# A nanobody against the Leptospira pathogenicity locus protein

Our target was the pathogenicity locus protein from Leptospira.

Target sequence: MSKKEYSKSSGEYPEQFDILKKFKTLPGVGKSIAMDYWNLGFRNLDEIRSADPEKLYVRCCELHGGHVDRCMLYVFRCVHYSLNAKKPNPEKLKWWNWKDSEKIQKSKR

Starting nanobody, numbered sequentially rather than by an antibody scheme: QLQLVESGGGLVQAGGSMRLSCAASRNIEGFMVGWHRQAPGKQRELVAKIISIYTGYADSVKGRFTISRDNTKNTVYLQMNSLKVEDTAVYYCAADRFALGEDYWGQGTQVTVSS

Predicted complex (target, then binder):
Amino acid sequence: MSKKEYSKSSGEYPEQFDILKKFKTLPGVGKSIAMDYWNLGFRNLDEIRSADPEKLYVRCCELHGGHVDRCMLYVFRCVHYSLNAKKPNPEKLKWWNWKDSEKIQKSKR
Amino acid sequence: QLQLVESGGGLVQAGGSMRLSCAASRNIEGFMVGWHRQAPGKQRELVAKIISIYTGYADSVKGRFTISRDNTKNTVYLQMNSLKVEDTAVYYCAADRFALGEDYWGQGTQVTVSS
């Protein structure tokens, strides 16, 4: 089905498709995560750029009513880096490189 | 700027119901809107929140309170059922857009639950 049919039926959010398309240019952000950004109230990349990934993950958990996979946090960290780095390191654009350190988490327990 | 006006508060008997309204001065699409309350001598606490299709509630009100919104009227509602004396408080509507740090508050509406 074409997006023309979809956008007409969702008249309260006429710009949503284009905004989600922009979000999907971010590292690790597919359809599901782009929609999560939308549902969290983000409407442009500058808003995402300024969002603290740790606080964003906490709000995401609150909205979903509990635990969200920590891979979501790794994507949020990667996205934040990608939007704030002047000269991004290509390895840091891989969201799986943003996982927690096991040593750090064990020592805090 | 965003202005929020609460209404619907007043006196209600314990076990009764009441519906609060929060009217926004413009479209609140994209905002997280919450109802907060402050009882005398207590800290203000979040009671219920809504953003997009998601809602959340404080444990003390789960199953009794329902938050909803009507985007065509720029209004958020709090339906309060099975009211208890401990629900007595000034109820505030607040709205924010997470990434921008914008935080807007209404003036509050008094809810008094008599036993």

Every structure and outcome here was computed, and none was checked by experiment.

## CDR3 and CDR1

When D96L was introduced into the starting nanobody, predicted binding weakened. D96, in CDR3, had formed a salt bridge with target R59, and the mutant could not be placed reliably. Leucine has a similar shape but no charge, so the lost pairing was the likely cause.

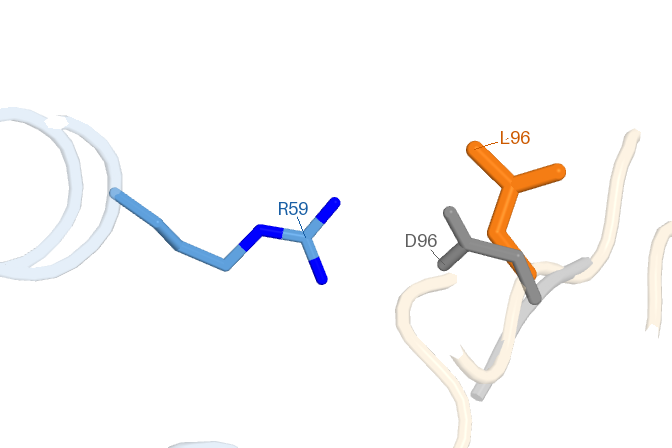
D96L laid onto the earlier pose beside target R59, with the old side chain gray, the new one orange and the target blue. Dashes in these pictures mark polar contacts in a single prediction; the text goes by what most predictions agree on, which may be fewer bonds.

The G30A mutant showed better predicted binding. Glycine at this CDR1 position had only grazed target G41 and R43, whereas alanine rested against G41. A target glycine leaves its backbone exposed, and a methyl group may have fitted there neatly. This mutant became the incumbent, the design to build on and to beat.

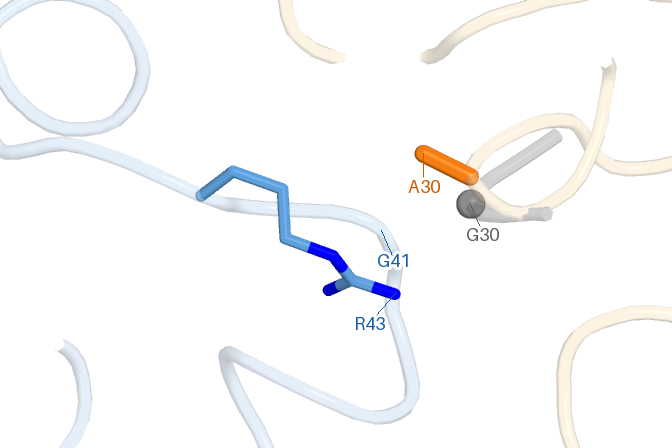
G30A beside target G41 and R43.

## CDR2 and the aromatic contacts

Checked in silico, Y54L looked like a large downgrade. The CDR2 tyrosine had lain against target N39, L63 and H64, and leucine gave no dependable pose. A broad ring could presumably span this partly polar surface as a short, branched side chain could not.

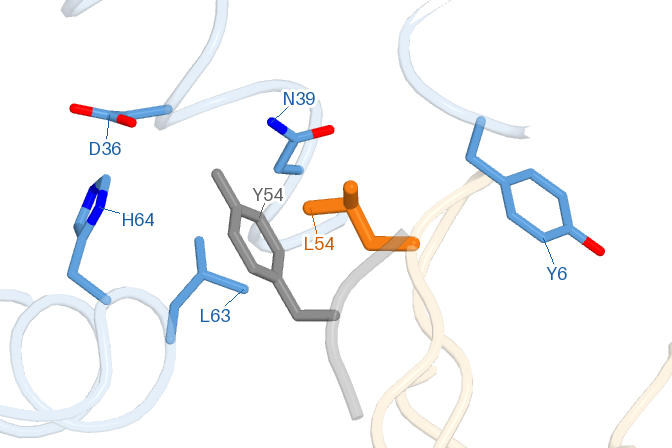
Y54L with target Y6, D36, N39, L63 and H64.

Predicted affinity for the I51S mutant fell sharply. I51, also in CDR2, had nestled against target L40 and L63, and with serine the binding geometry became uncertain. Small and polar, serine probably left those two leucines poorly covered.

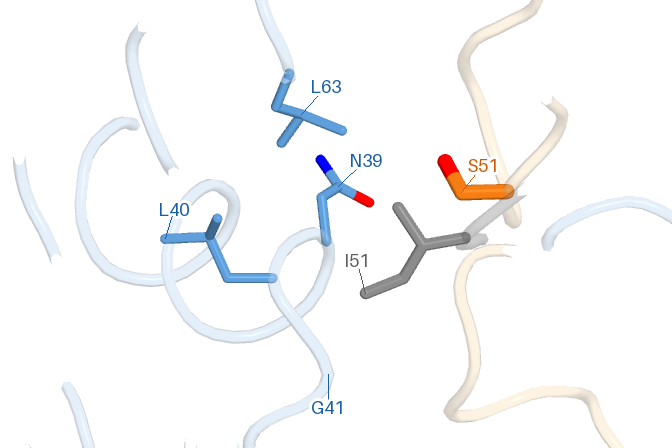
I51S with target N39, L40, G41 and L63.

In the presence of F98Y, modelled binding appeared about the same. The CDR3 phenylalanine had touched target F42, K55, L56 and R59; tyrosine, in a shifted pose, touched K55, V58 and R59. Binder A99 traded target F42 and E47 for K55 and a backbone hydrogen bond with D52, while binder E29 gained a hydrogen bond to target Y13. Gains and losses seemed to cancel, and the incumbent kept F98.

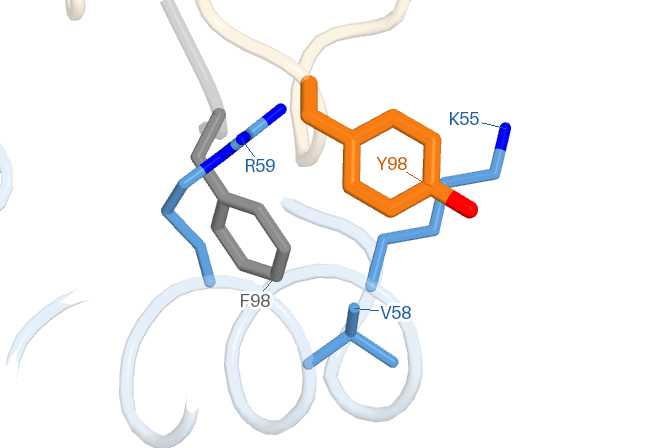
F98Y near target K55, V58 and R59, with the old binder laid onto the new pose.

When S52Y was introduced into the incumbent, predicted binding weakened greatly. S52 in CDR2 had sat against target N39 and hydrogen-bonded to it, and no convincing pose survived the substitution. Tyrosine also carries a hydroxyl, but probably held it too far out for such close quarters.

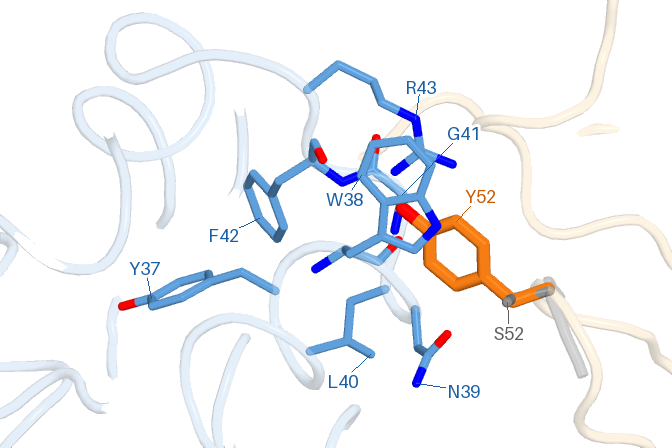
S52Y laid onto the earlier pose, with target Y37 through R43.

The I51R mutant showed far poorer predicted binding. Its placement was uncertain, where isoleucine had met target L40 and L63. Arginine offered plenty of bulk, but burying a charge against two leucines was probably costly.

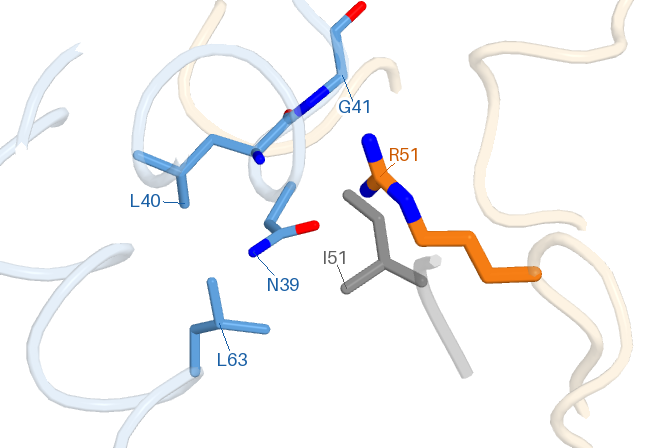
I51R with target N39, L40, G41 and L63.

Checked in silico, I51N with D96Y looked like a downgrade. The pair replaced both the hydrophobic partner of target L40 and L63 and the acidic partner of target R59, and gave no reliable pose. Either loss could have mattered.

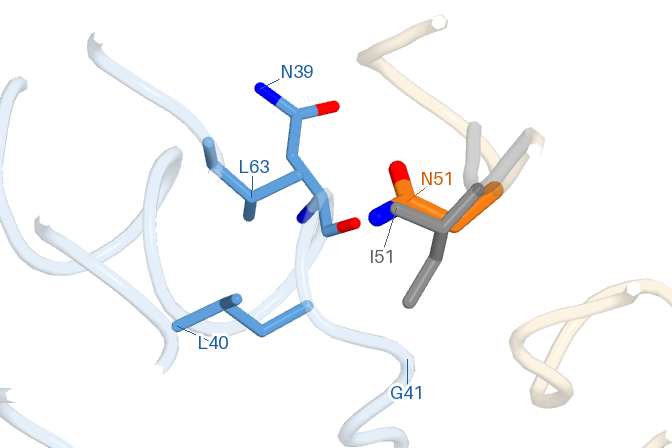
I51N laid onto the earlier pose, with target N39, L40, G41 and L63.

Predicted affinity for the I53P mutant dropped steeply. I53 had only brushed target N39, so its contacts hardly explained why the complex became uncertain. Proline restricts the backbone and may have distorted CDR2 between binder S52 and Y54.

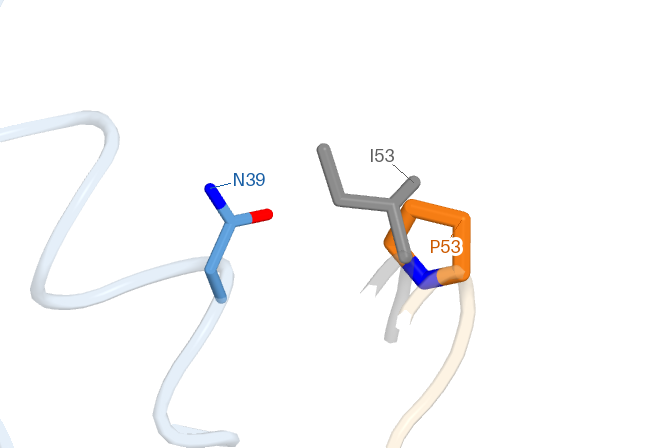
I53P beside target N39.

## Around the salt bridges

In the presence of E29W, modelled binding appeared diminished. E29 in CDR1 had leaned on target Y13 and formed a salt bridge with target R43. Tryptophan gave no trustworthy pose, suggesting that a large ring could not stand in for the charge.

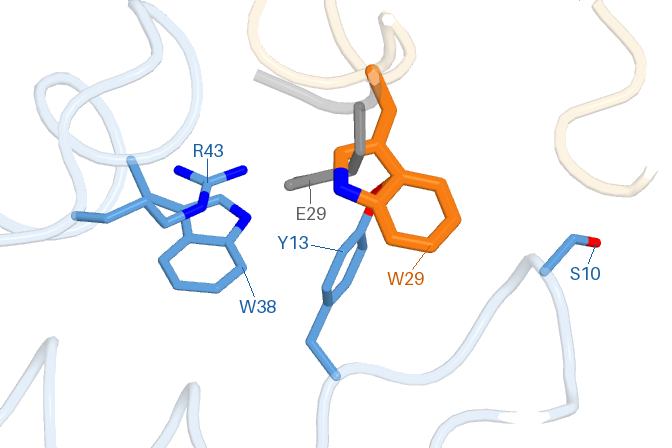
E29W with target S10, Y13, W38 and R43.

When Y54G and D96L were introduced together, predicted binding weakened severely. Gone were the ring against target N39, L63 and H64 and the acid facing target R59, and the nanobody found no clear placement. This agreed with the single substitutions at both positions.

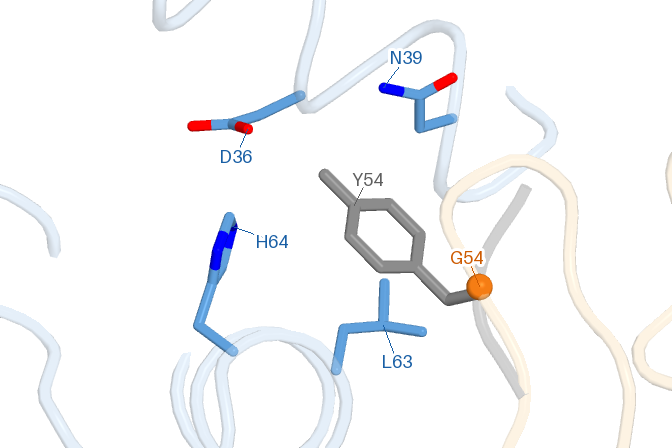
Y54G laid onto the earlier pose, with target D36, N39, L63 and H64.

The L100K mutant showed much poorer predicted binding. L100 in CDR3 had only skimmed target E47, so we might have expected lysine to add a salt bridge, yet no credible pose emerged. The contacts did not explain this, though binder R97 already paired with that glutamate, and a second positive charge may have competed.

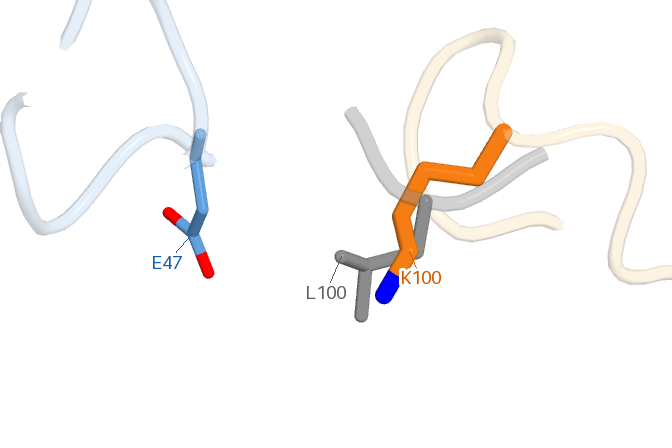
L100K laid onto the earlier pose beside target E47.

Checked in silico, A30S looked like a major downgrade. Alanine had rested on target G41, while serine left the pose unresolved. With glycine also ranking below alanine, the site seemed to favor a small nonpolar group; a hydroxyl may have been buried without a partner.

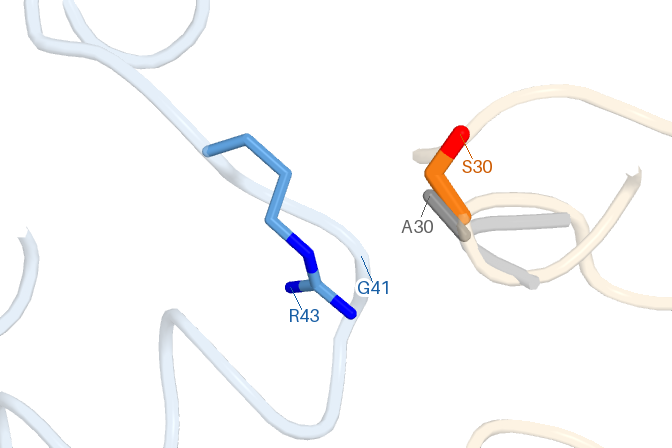
A30S laid onto the earlier pose beside target G41 and R43.

Predicted affinity for the mutant combining I51Y and D96L went far down. No dependable pose remained without the isoleucine against target L40 and L63 and the salt bridge to target R59. D96L alone had cost less, albeit in the starting design, so an oversized tyrosine may have added to the damage.

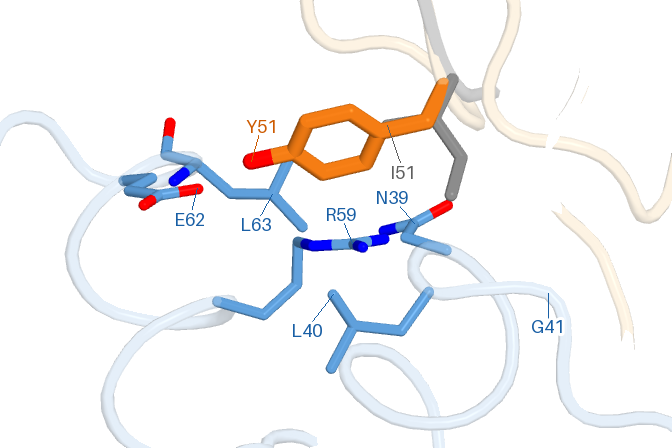
I51Y laid onto the earlier pose, with target residues including L40, R59 and L63.

## The surface facing target R59 to H64

In the presence of G56S, modelled binding appeared reduced. Neither residue at this CDR2 position touched the target steadily, but the pose shifted: binder Y54 lost target H64, and binder F98 lost target F42. The effect looked indirect, perhaps through a backbone shape that glycine adopts more easily.

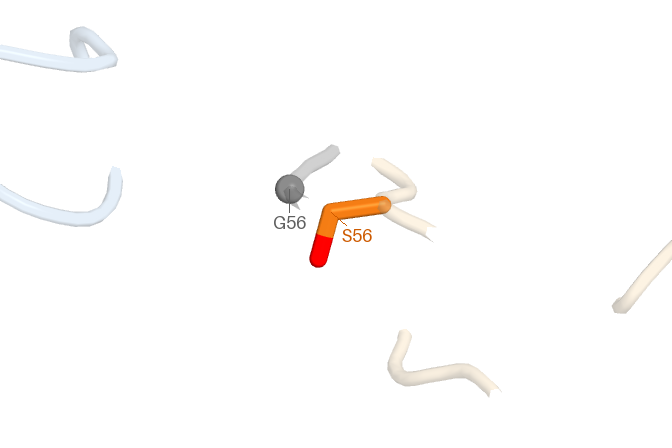
G56S, with no target residue close enough to be drawn.

When M32L and T55I were introduced into the incumbent, predicted binding improved. Leucine in CDR1 kept methionine's contact with target R59, while CDR2 position 55 made no steady contact before or after. Elsewhere, binder I53 settled against target N39, and binder F98 reached target A51. The loops may have seated more closely, but neither substitution could be credited alone. Both were carried forward.

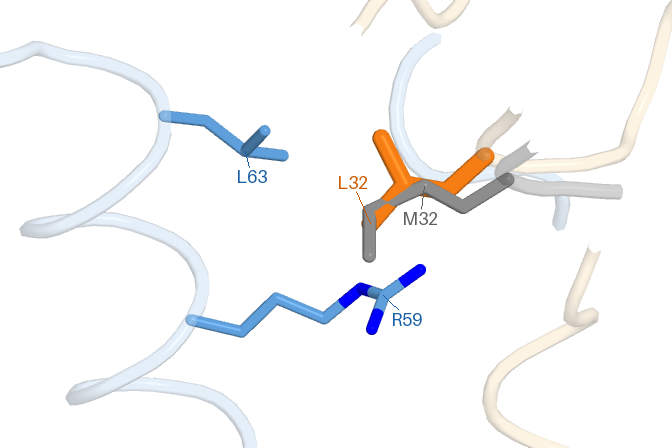
M32L beside target R59 and L63.

The K49F mutant showed better predicted binding. This CDR2 lysine had formed a salt bridge with target E62 in the starting design, but in the incumbent it scarcely reached target E62 and L63. Phenylalanine lay against L63, apparently exchanging a marginal charge interaction for useful hydrophobic contact. This mutant became the incumbent.

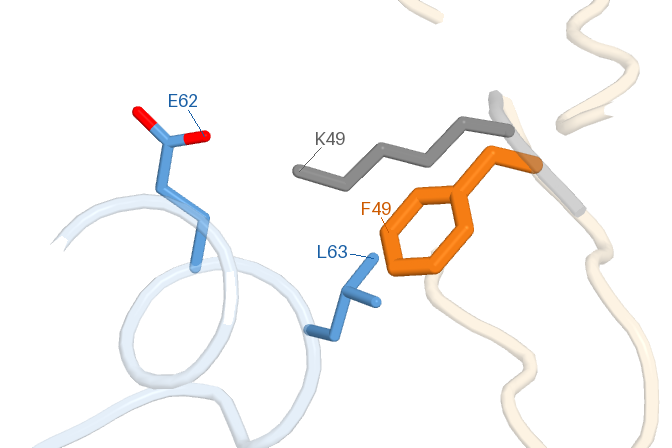
K49F beside target E62 and L63.

Checked in silico, A30V with Y54R looked like a severe downgrade. Alanine had met target G41 and tyrosine had covered target N39, L63 and H64; the mutant could not be placed with confidence. Valine may have been too bulky, or arginine a poor replacement for the ring, and the pair could not tell us which.

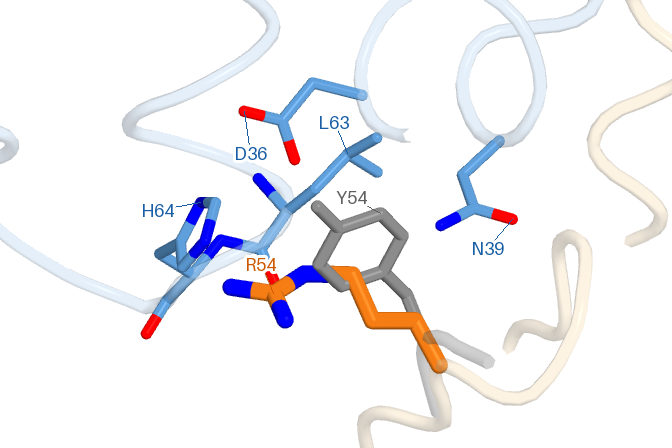
Y54R laid onto the earlier pose, with target D36, N39, L63 and H64.

Predicted affinity for the L32Y mutant fell a long way. Tyrosine kept the contact with target R59 and added a hydrogen bond to target E62, but the pose moved. Binder L46 and F49 now touched target E62, and binder Y54 hydrogen-bonded to target N39. In exchange, binder E29, A30 and I51 lost target R43, G41 and L63, respectively. The larger ring seemed to displace contacts worth more than those it brought.

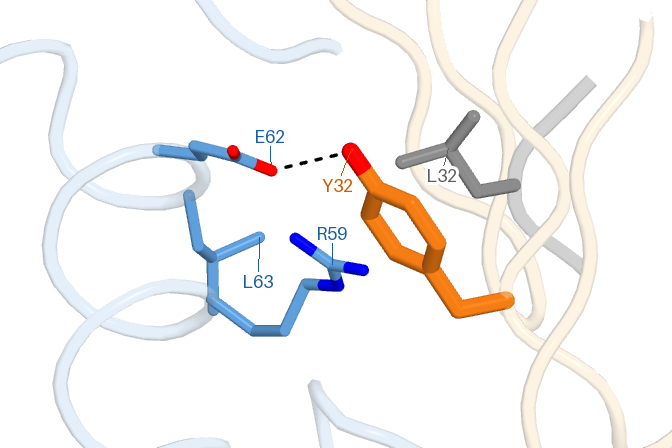
L32Y with target R59, E62 and L63.

## The whole interface

The best design in the series carried G30A, M32L, K49F and T55I. Its predicted binding ranked far above that of the start, although confidence in the modelled interface was only moderate.

Final sequence: QLQLVESGGGLVQAGGSMRLSCAASRNIEAFLVGWHRQAPGKQRELVAFIISIYIGYADSVKGRFTISRDNTKNTVYLQMNSLKVEDTAVYYCAADRFALGEDYWGQGTQVTVSS

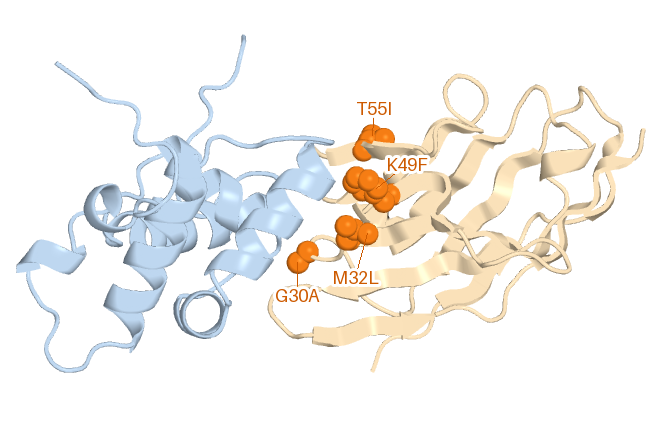
The final complex, with the target pale blue, the binder pale orange and side chains that differ from the start as orange spheres.

So what did this target want? The predictions favored hydrophobic cover for target L40 and L63, with binder I51 against both and F49 against L63. Beside them, they favored the ring of binder Y54 across target N39, L63 and H64, and a small hydrogen-bonding serine at binder position 52. Acids at binder positions 29 and 96 answered target R43 and R59, while binder R97, never varied, paired with target E47.

Size seemed to matter as well. The preferred binder had alanine at 30, leucine at 32 (tested with isoleucine at 55) and an aromatic at 98, where phenylalanine and tyrosine ranked alike.

The predictions argued against polar or charged residues at binder position 51, loss of the ring at 54 or of either acid, tyrosine at 32 or 52, and serine at 30. They also disfavored proline at 53, serine at 56 and lysine at 100, so a position with little target contact was not necessarily free to change.